Antibody mutations at a chorismate mutase interface

The starting design is an antibody Fv that sits mainly against a helical surface of chorismate mutase from Rufibacter. All structures and binding effects described here are computed, and none has been measured.

Target sequence: MKPRFFLPILFLLFSKSLCFSQSPQTPDTRSETIAREMLNKLELSEMHYIKIKAILDARITKSNEVIKQYSDDPLLLKEVIAQLQNECDKAIIAVLPKKAASKYYKHNFDLSSLNFISSK

Starting design: VH: QVQLQQSGPEDVKPGASVKISCKASGYSLTDDNVDFNWVKQSPGKGLEWLAHIDTGVFEVYNPSLKSRATLTVDKSSSTVYLELRSLTSEDSSVYYCARNEEDDDSYYLDYWGQGTTVTVSS VL: DIVMTQTPSSLPVSLGDQASISCRSSQSLSDSFSSNDLEWYLQKPGQSPKLLIYKVSNRASGVPDRFSGSGSGTDFTLKISRVEAEDLGIYYCFQSSFYLLTFGAGTKLELK

Computed backbone of the complex, before any changes:
């Protein structure tokens, strides 16, 4: 029986906090843009923005790792990316106020730009 | 009736660590709509917001802590902890825990603990 | 970082006076999506801070109506229509419209 390739991926998305140490890179502005849209449409506080941006930054980091790891298996890569999307949505919902969480999927936020490594 | 009870005063030497507790009563920490914060007050100085933790285990820190701090939650005892490491005399202060309502569209600290005095002396 | 400047640093009063405390932000709080998230706290001698006013003008539970807050953008004011002995202490403004969340330096309301 093959081990589930998703176990390491799930662990990172459910880990705590801003304690992570990221290597210095050109800042990825996608997380800021998406988090600002969510604040505007869900009417959130600055503290929620900070949490959502951190979740999106972690998603970007994980997407970059997954794209490199599974680059020679496009079908598996697509499946793993879809699971990262689902985990990201759940992580965001978990930090939202209850009234905003109930409306999250109605806004149909487009996170597909995160499925690519930023060329910038 | 919501109450936040903090641990007692700490006298420590430079370079040591301290772990301050904040026990909540009058509500449960499990999957609640409230979050916890730590605020520092130095002698003769104002208040400084230090850190935030929700019960979903998401932490936000003031960069002034320089990664020397860790927040943890023990839901079974309704207790939040702030650990400060590598203490200097500049860390000598009163440390408050305070809570905010997560579902409110504005951020405010509605209940505060009594404060914990930390004295760092050589 | 947003600097919150409170004036005056000390405000001597007689009981029954009107009092006015100013808080000015280094950047307009109206520029945030969390627009004008400005609070006032009172710390009485020997006590923890207590919330007085949230989001500029809303009184917290149990706060007497002699306290009122106003302002927007960069300029905010807390007014006390008739100062009572229980009002003495240090008043702090606090902004949460922008990370990093910051307090003013405080205004001590004290008897002449």
């Amino acid at each position: 029986m093959k081990p589930r390739f998703f176990l390491p991926i799930l662990f990172l998305l459910f880990s705590k906090s801003l304690c992570f140490s990221q290597s210095p890179q050109t800042p990825d502005t996608r997380s800021e843009t998406i988090a600002r849209e969510m604040l505007n449409k869900l009417e959130l506080s600055e503290m929620h923005y900070i949490k959502i941006k951190a979740i999106l930054d972690a998603r970007i980091t994980k997407s970059n790792e997954v794209i490199k790891q599974y680059s020679d298996d496009p079908l598996l890569l697509k499946e793993v990316i879809a699971q990262l999307q689902n985990e990201c949505d759940k992580a965001i919902i978990a930090v939202l106020p209850k009234k905003a969480a109930s409306k999250y999927y109605k806004h149909n936020f487009d996170l597909s730009s995160l499925n690519f490594i930023s060329s910038k | 009736q919501v109450q936040l009870q903090q641990s007692g005063p700490e006298d420590v030497k430079p370079g040591a660590s301290v772990k301050i507790s904040c026990k909540a009563s009058g509500y449960s920490l499990t999957d609640d709509n409230v979050d916890f914060n730590w605020v520092k007050q130095s002698p003769g100085k104002g208040l400084e917001w230090l850190a935030h933790i929700d019960t979903g285990v998401f932490e936000v820190y003031n960069p002034s802590l320089k990664s020397r701090a860790t927040l943890t939650v023990d839901k079974s005892s309704s207790t939040v902890y702030l650990e400060l490491r590598s203490l200097t005399s500049e860390d000598s202060s009163v440390y408050y825990c305070a809570r905010n309502e997560e579902d409110d569209d504005s951020y405010y600290l509605d209940y505060w603990g009594q404060g914990t005095t930390v004295t760092v002396s050589s | 970082d947003i600097v919150m400047t409170q004036t005056p640093s000390s405000l001597p009063v007689s009981l029954g006076d009107q009092a006015s405390i100013s808080c000015r932000s280094s950047q307009s709080l109206s520029d945030s999506f969390s627009s004008n998230d400005l609070e006032w706290y009172l710390q009485k001698p020997g006590q923890s801070p207590k919330l007085l006013i949230y989001k500029v003008s809303n009184r917290a539970s149990g706060v007497p109506d002699r306290f009122s807050g106003s302002g927007s953008g960069t300029d905010f004011t807390l007014k006390i229509s008739r100062v009572e002995a229980e009002d003495l202490g240090i008043y702090y403004c606090f902004q949460s419209s922008f990370y990093l969340l910051t307090f003013g330096a405080g205004t001590k309301l004290e008897l002449k």

Numbering is sequential along each chain, and residues without a heavy-chain or light-chain label belong to the target. Heavy-chain D35 and D54 form salt bridges with K51, and heavy-chain H52 hydrogen-bonds to it. Heavy-chain W49, H52, V60 and Y107 surround M47, while heavy-chain F58 lies against L18, K51, A54 and V95. Light-chain F33 meets R36 and N40, and light-chain Y99 rests on I50 and hydrogen-bonds to E46 through its backbone.

Variant 1. Light-chain D31, in CDR-L1, has no steady target contact. What does D31R do? Prediction: Computed binding goes up, making this the best design so far. The arginine brushes L39, L44, S45 and E46. The pose shifts, costing contacts that include heavy-chain V60 with M47 and light-chain F33 with R36. A positive charge probably suits the neighborhood of E46 better than a negative one.

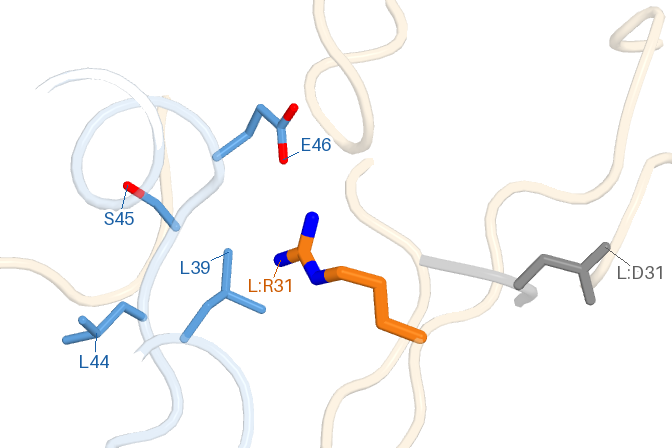
Light-chain D31R near L39, L44, S45 and E46, with the old side chain gray, the new one orange and target residues blue. These views use one predicted model apiece and draw its polar contacts as dashes; only those that persist from model to model count as bonds in the text.

Variant 2. Heavy-chain D104 grazes H48 and P97, and light-chain R31 lies lightly against L39 and L44 to E46. How do heavy-chain D104N and light-chain R31N fare? Prediction: The pair falls far behind in silico, with no reliable placement on the target. Losing the positive charge near E46 may matter, though the mutations cannot be separated.

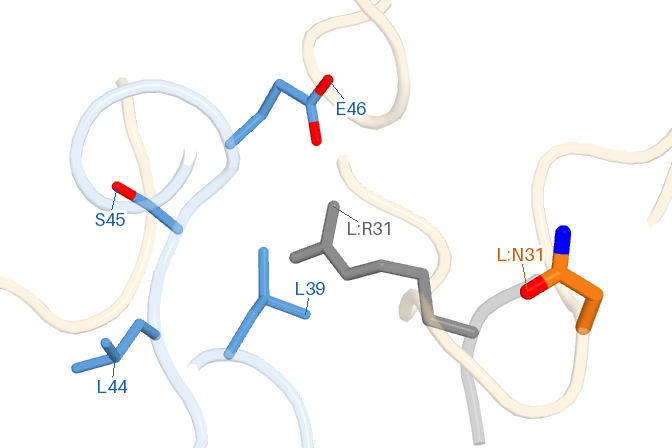
Light-chain R31N with L39, L44, S45 and E46.

Variant 3. Heavy-chain Y107 rests against M47, and light-chain S97 just reaches E46. What follows from heavy-chain Y107H with light-chain S97Q? Prediction: Computed binding drops sharply, and the pose becomes uncertain. The smaller, more polar histidine may cover methionine poorly, or glutamine may crowd the loop.

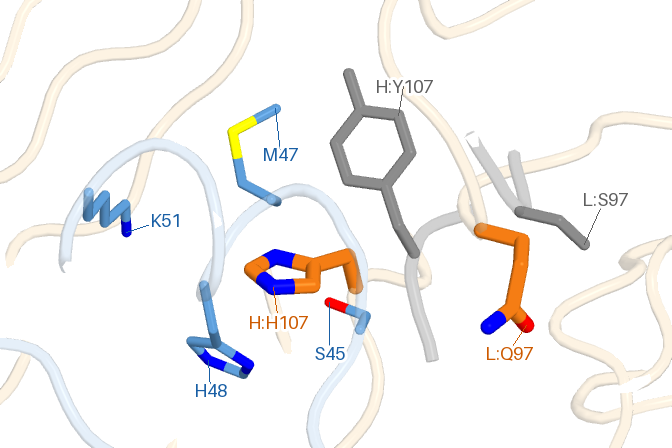
Heavy-chain Y107H and light-chain S97Q with S45, M47, H48 and K51.

Variant 4. Heavy-chain D54 pairs with K51, and heavy-chain D103 hydrogen-bonds to the K98 backbone. What about D54K with D103N? Prediction: The variant underperforms badly in silico and finds no dependable pose. Replacing a salt bridge with two facing positive charges is the likeliest cause, although D103N may contribute.

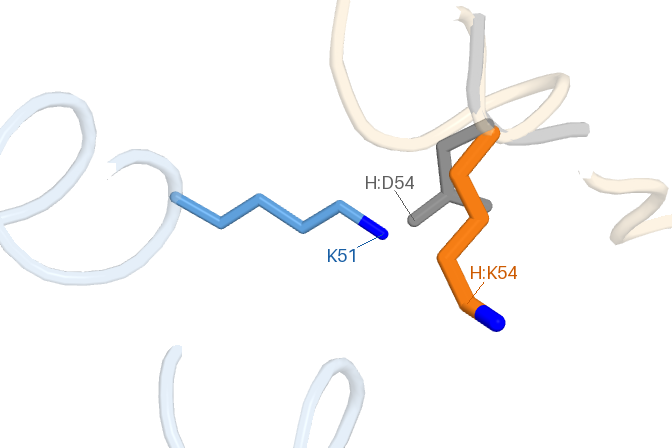
Heavy-chain D54K beside K51.

Variant 5. Heavy-chain F58, in CDR-H2, lies against K51, A54, I55 and V95. How does F58W compare? Prediction: Computed binding is essentially unchanged, and phenylalanine stays. Tryptophan keeps those neighbors and adds L18. Elsewhere, heavy-chain V60 regains M47 and heavy-chain D105 forms a backbone hydrogen bond with S45. This largely nonpolar patch seems to accept either ring.

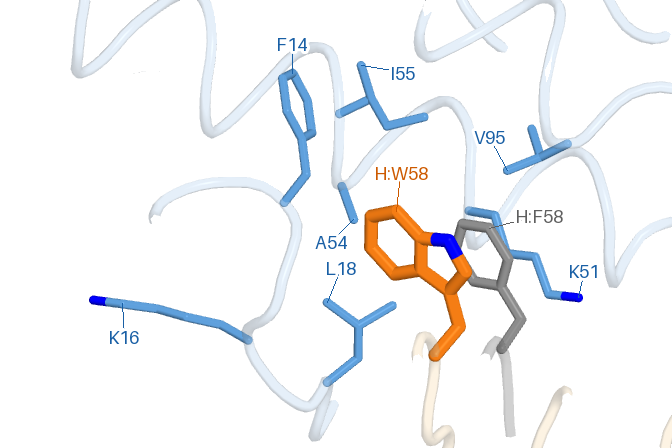
Heavy-chain F58W with L18, K51, A54, I55 and V95.

Variant 6. In CDR-L3, light-chain S96 skims E46 and light-chain F98 leans on R36. What do S96T and F98Q do together? Prediction: Predicted affinity decreases steeply, and no trustworthy pose emerges. Threonine's extra methyl group could disturb the loop, or the ring against R36 could be missed.

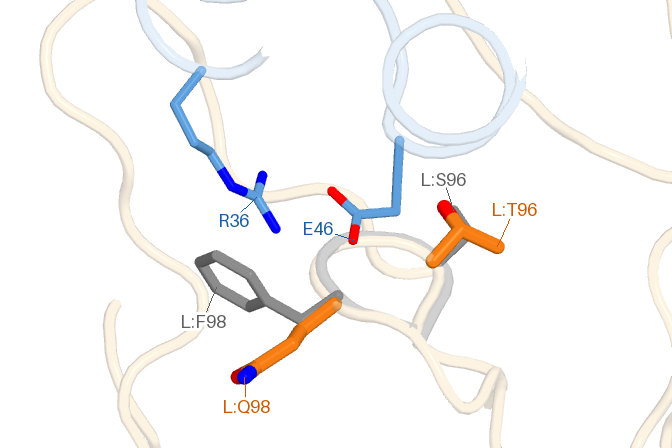
Light-chain S96T and F98Q with R36 and E46.

Variant 7. Heavy-chain D104 grazes H48 and P97, while light-chain F98 contacts R36. What happens with heavy-chain D104Y and light-chain F98Q? Prediction: The pair comes out ahead in the prediction, and both mutations are carried forward. The tyrosine still only grazes H48 and P97, the glutamine brushes E46, and light-chain Y99 gains contact with F20. These modest changes do not clearly explain the gain. F98Q appears tolerable here, which casts suspicion on S96T in variant 6.

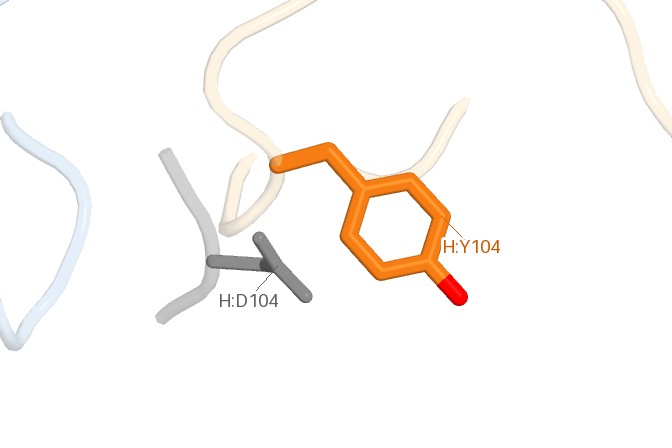
Heavy-chain D104Y, with no target residue close enough to be drawn.

Variant 8. Light-chain Y99 touches F20 and I50, and its backbone bonds to E46. What is the effect of Y99S? Prediction: Computed binding goes down, so tyrosine remains. Serine keeps the hydrogen bond and I50 but loses F20. New contacts, heavy-chain W49 with M47 and light-chain L101 with E46, apparently cannot make up for the missing ring.

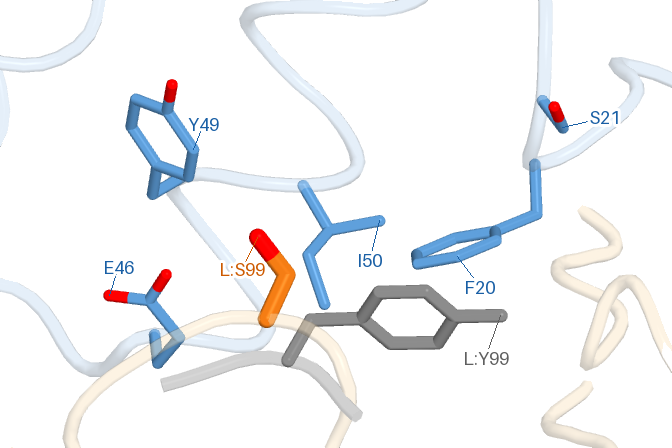
Light-chain Y99S with F20, E46 and I50.

Variant 9. Light-chain F33 lies across L39, N40 and E43, and light-chain S96 skims E46. Where do F33N and S96T leave the design? Prediction: It comes out far behind in the prediction. Both new residues touch the old neighbors only lightly. Light-chain Y99 gains side contact with E46, but hydrogen bonds disappear from heavy-chain E102 to H48 and heavy-chain D103 to K98. S96T is again a suspect, though never tested alone.

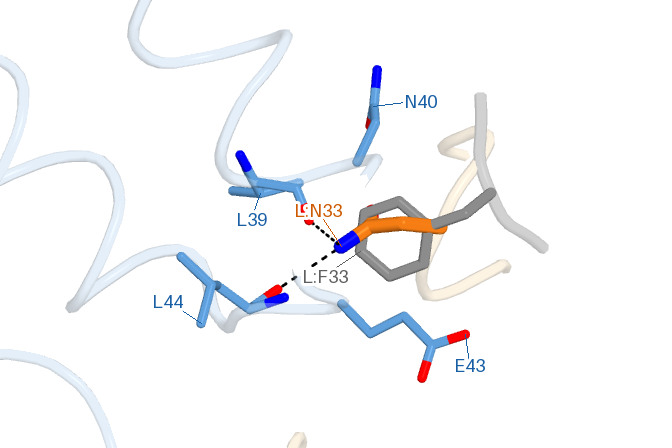
Light-chain F33N with L39, N40, E43 and L44.

Variant 10. Heavy-chain D105 shares a backbone hydrogen bond with S45, and light-chain Y99 contacts F20, I50 and E46. How does heavy-chain D105N fare with light-chain Y99S? Prediction: Predicted binding is greatly reduced. The asparagine only brushes E43 to S45, and the serine retains just its backbone bond to E46. Heavy-chain V60 regains M47, but the bonds to H48 and K98 vanish and light-chain R31 loses contact with L39. Y99S, unfavorable alone, probably explains part of the loss.

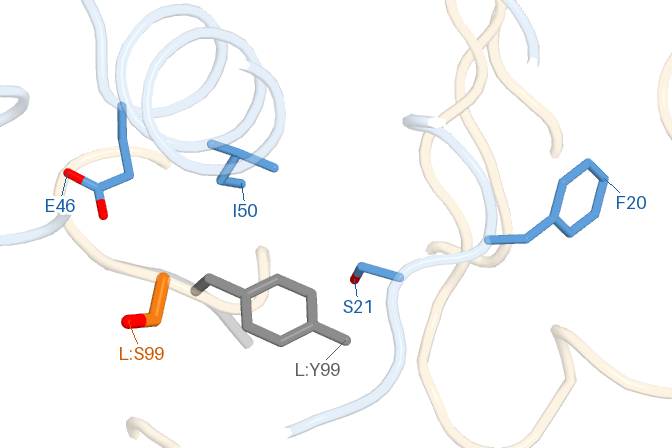
Light-chain Y99S with F20, S21, E46 and I50.

Variant 11. Light-chain F33 covers L39, N40 and E43, while light-chain L101 scarcely reaches E46 and M47. What comes of F33N with L101F? Prediction: Predicted affinity increases, and this becomes the best design so far. The asparagine makes only faint contact, whereas the new phenylalanine settles against E46 and M47. A larger ring plausibly fills space that leucine leaves open, though neither mutation is isolated. F33N is evidently tolerated here, pointing further toward S96T in variant 9.

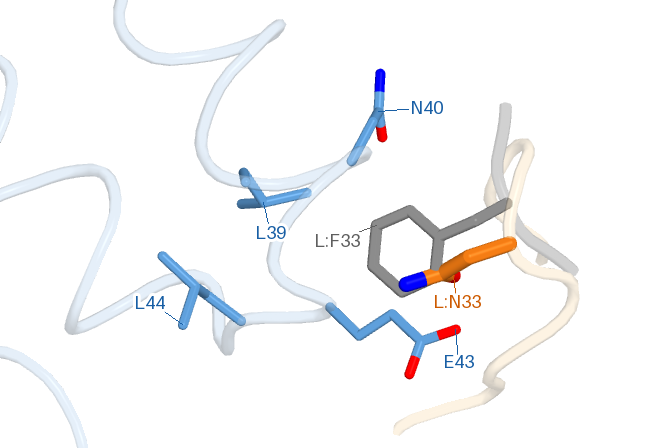
Light-chain F33N with L39, N40, E43 and L44.

Variant 12. Heavy-chain D32 has no steady target contact, and heavy-chain D105 now only skims E43 to S45 and H48. What do D32S and D105N change? Prediction: Predicted binding stays about level, and neither is kept. The serine remains out of contact, while the asparagine hydrogen-bonds to the backbones of E43 and S45. Added hydrogen bonds need not bring a net gain, perhaps because they replace bonds to water.

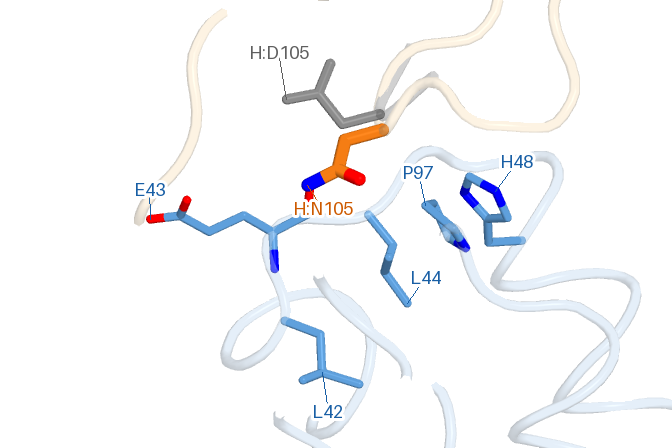
Heavy-chain D105N with L42, E43, L44, H48 and P97.

Variant 13. Light-chain Q98 brushes E46, and light-chain F101 rests on E46 and M47. What is the result of Q98N with F101G? Prediction: Computed binding falls a long way, leaving no credible pose. Glycine probably opens a gap beside M47 and loosens the loop, although the shorter side chain at light-chain position 98 may also count.

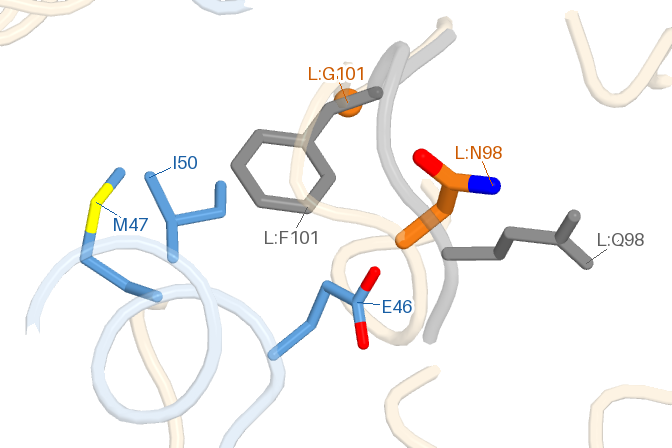
Light-chain Q98N and F101G with E46, M47 and I50.

Variant 14. Heavy-chain Y61 lies against C19, and heavy-chain D105 skims E43 to S45 and H48. How do Y61D and D105S perform? Prediction: They underperform by a wide margin in silico. The aspartate has no steady contact, and the serine only grazes E43. The pose shifts: heavy-chain F58 loses I55 and V95, and heavy-chain V60 trades I50 for M47. Removing the tyrosine may unseat CDR-H2, but D105S could share responsibility.

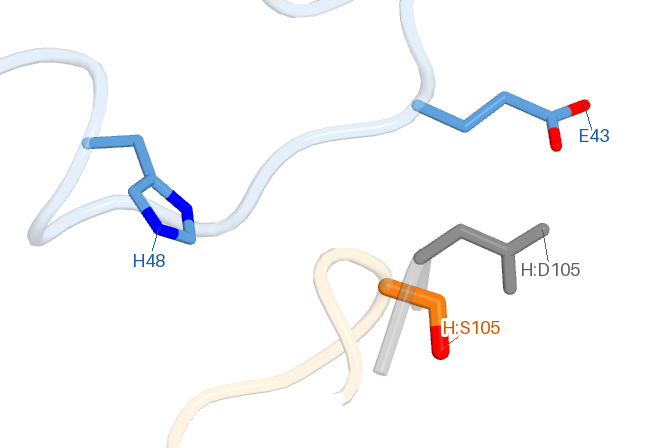
Heavy-chain D105S with E43 and H48.

The overall best is variant 11, which carries heavy-chain D104Y and light-chain D31R, F33N, F98Q and L101F. Its modelled interface is confident, and its predicted binding is far better than the starting design's. In it, light-chain R31 forms a salt bridge with E46, despite lying near the like-charged R36.

Final design: VH: QVQLQQSGPEDVKPGASVKISCKASGYSLTDDNVDFNWVKQSPGKGLEWLAHIDTGVFEVYNPSLKSRATLTVDKSSSTVYLELRSLTSEDSSVYYCARNEEDYDSYYLDYWGQGTTVTVSS VL: DIVMTQTPSSLPVSLGDQASISCRSSQSLSRSNSSNDLEWYLQKPGQSPKLLIYKVSNRASGVPDRFSGSGSGTDFTLKISRVEAEDLGIYYCFQSSQYLFTFGAGTKLELK

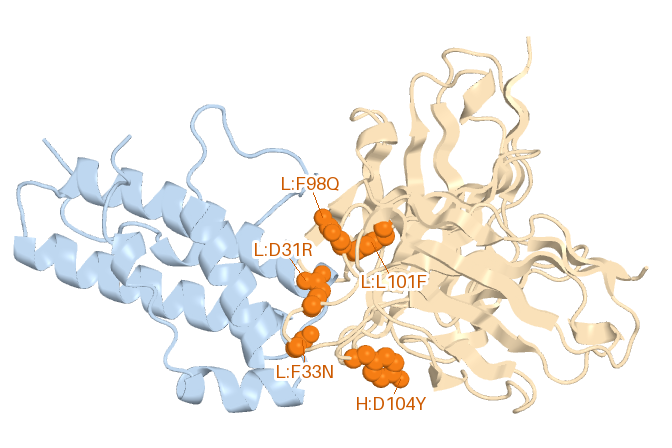
The final complex, with the target pale blue, the binder pale orange and side chains that differ from the start as orange spheres.

The predictions favor complementary charges around a nonpolar center: heavy-chain D35 and D54 at K51, supported by heavy-chain H52, and light-chain R31 at E46. They favor aromatic side chains at light-chain 99 against F20 and I50, and at heavy-chain 58 against A54, I55 and V95, where phenylalanine suffices. On evidence from paired mutations, they also favor rings at heavy-chain 107 and light-chain 101 beside M47, and at heavy-chain 61 beside C19. The best design keeps hydrogen bonds from heavy-chain E102 to H48 and heavy-chain D103 to K98, while the original rings at light-chain 33 and 98 appear replaceable. The predictions argue against serine at light-chain 99 and, less directly, against a positive charge facing K51, threonine at light-chain 96 and shrinking the rings around M47.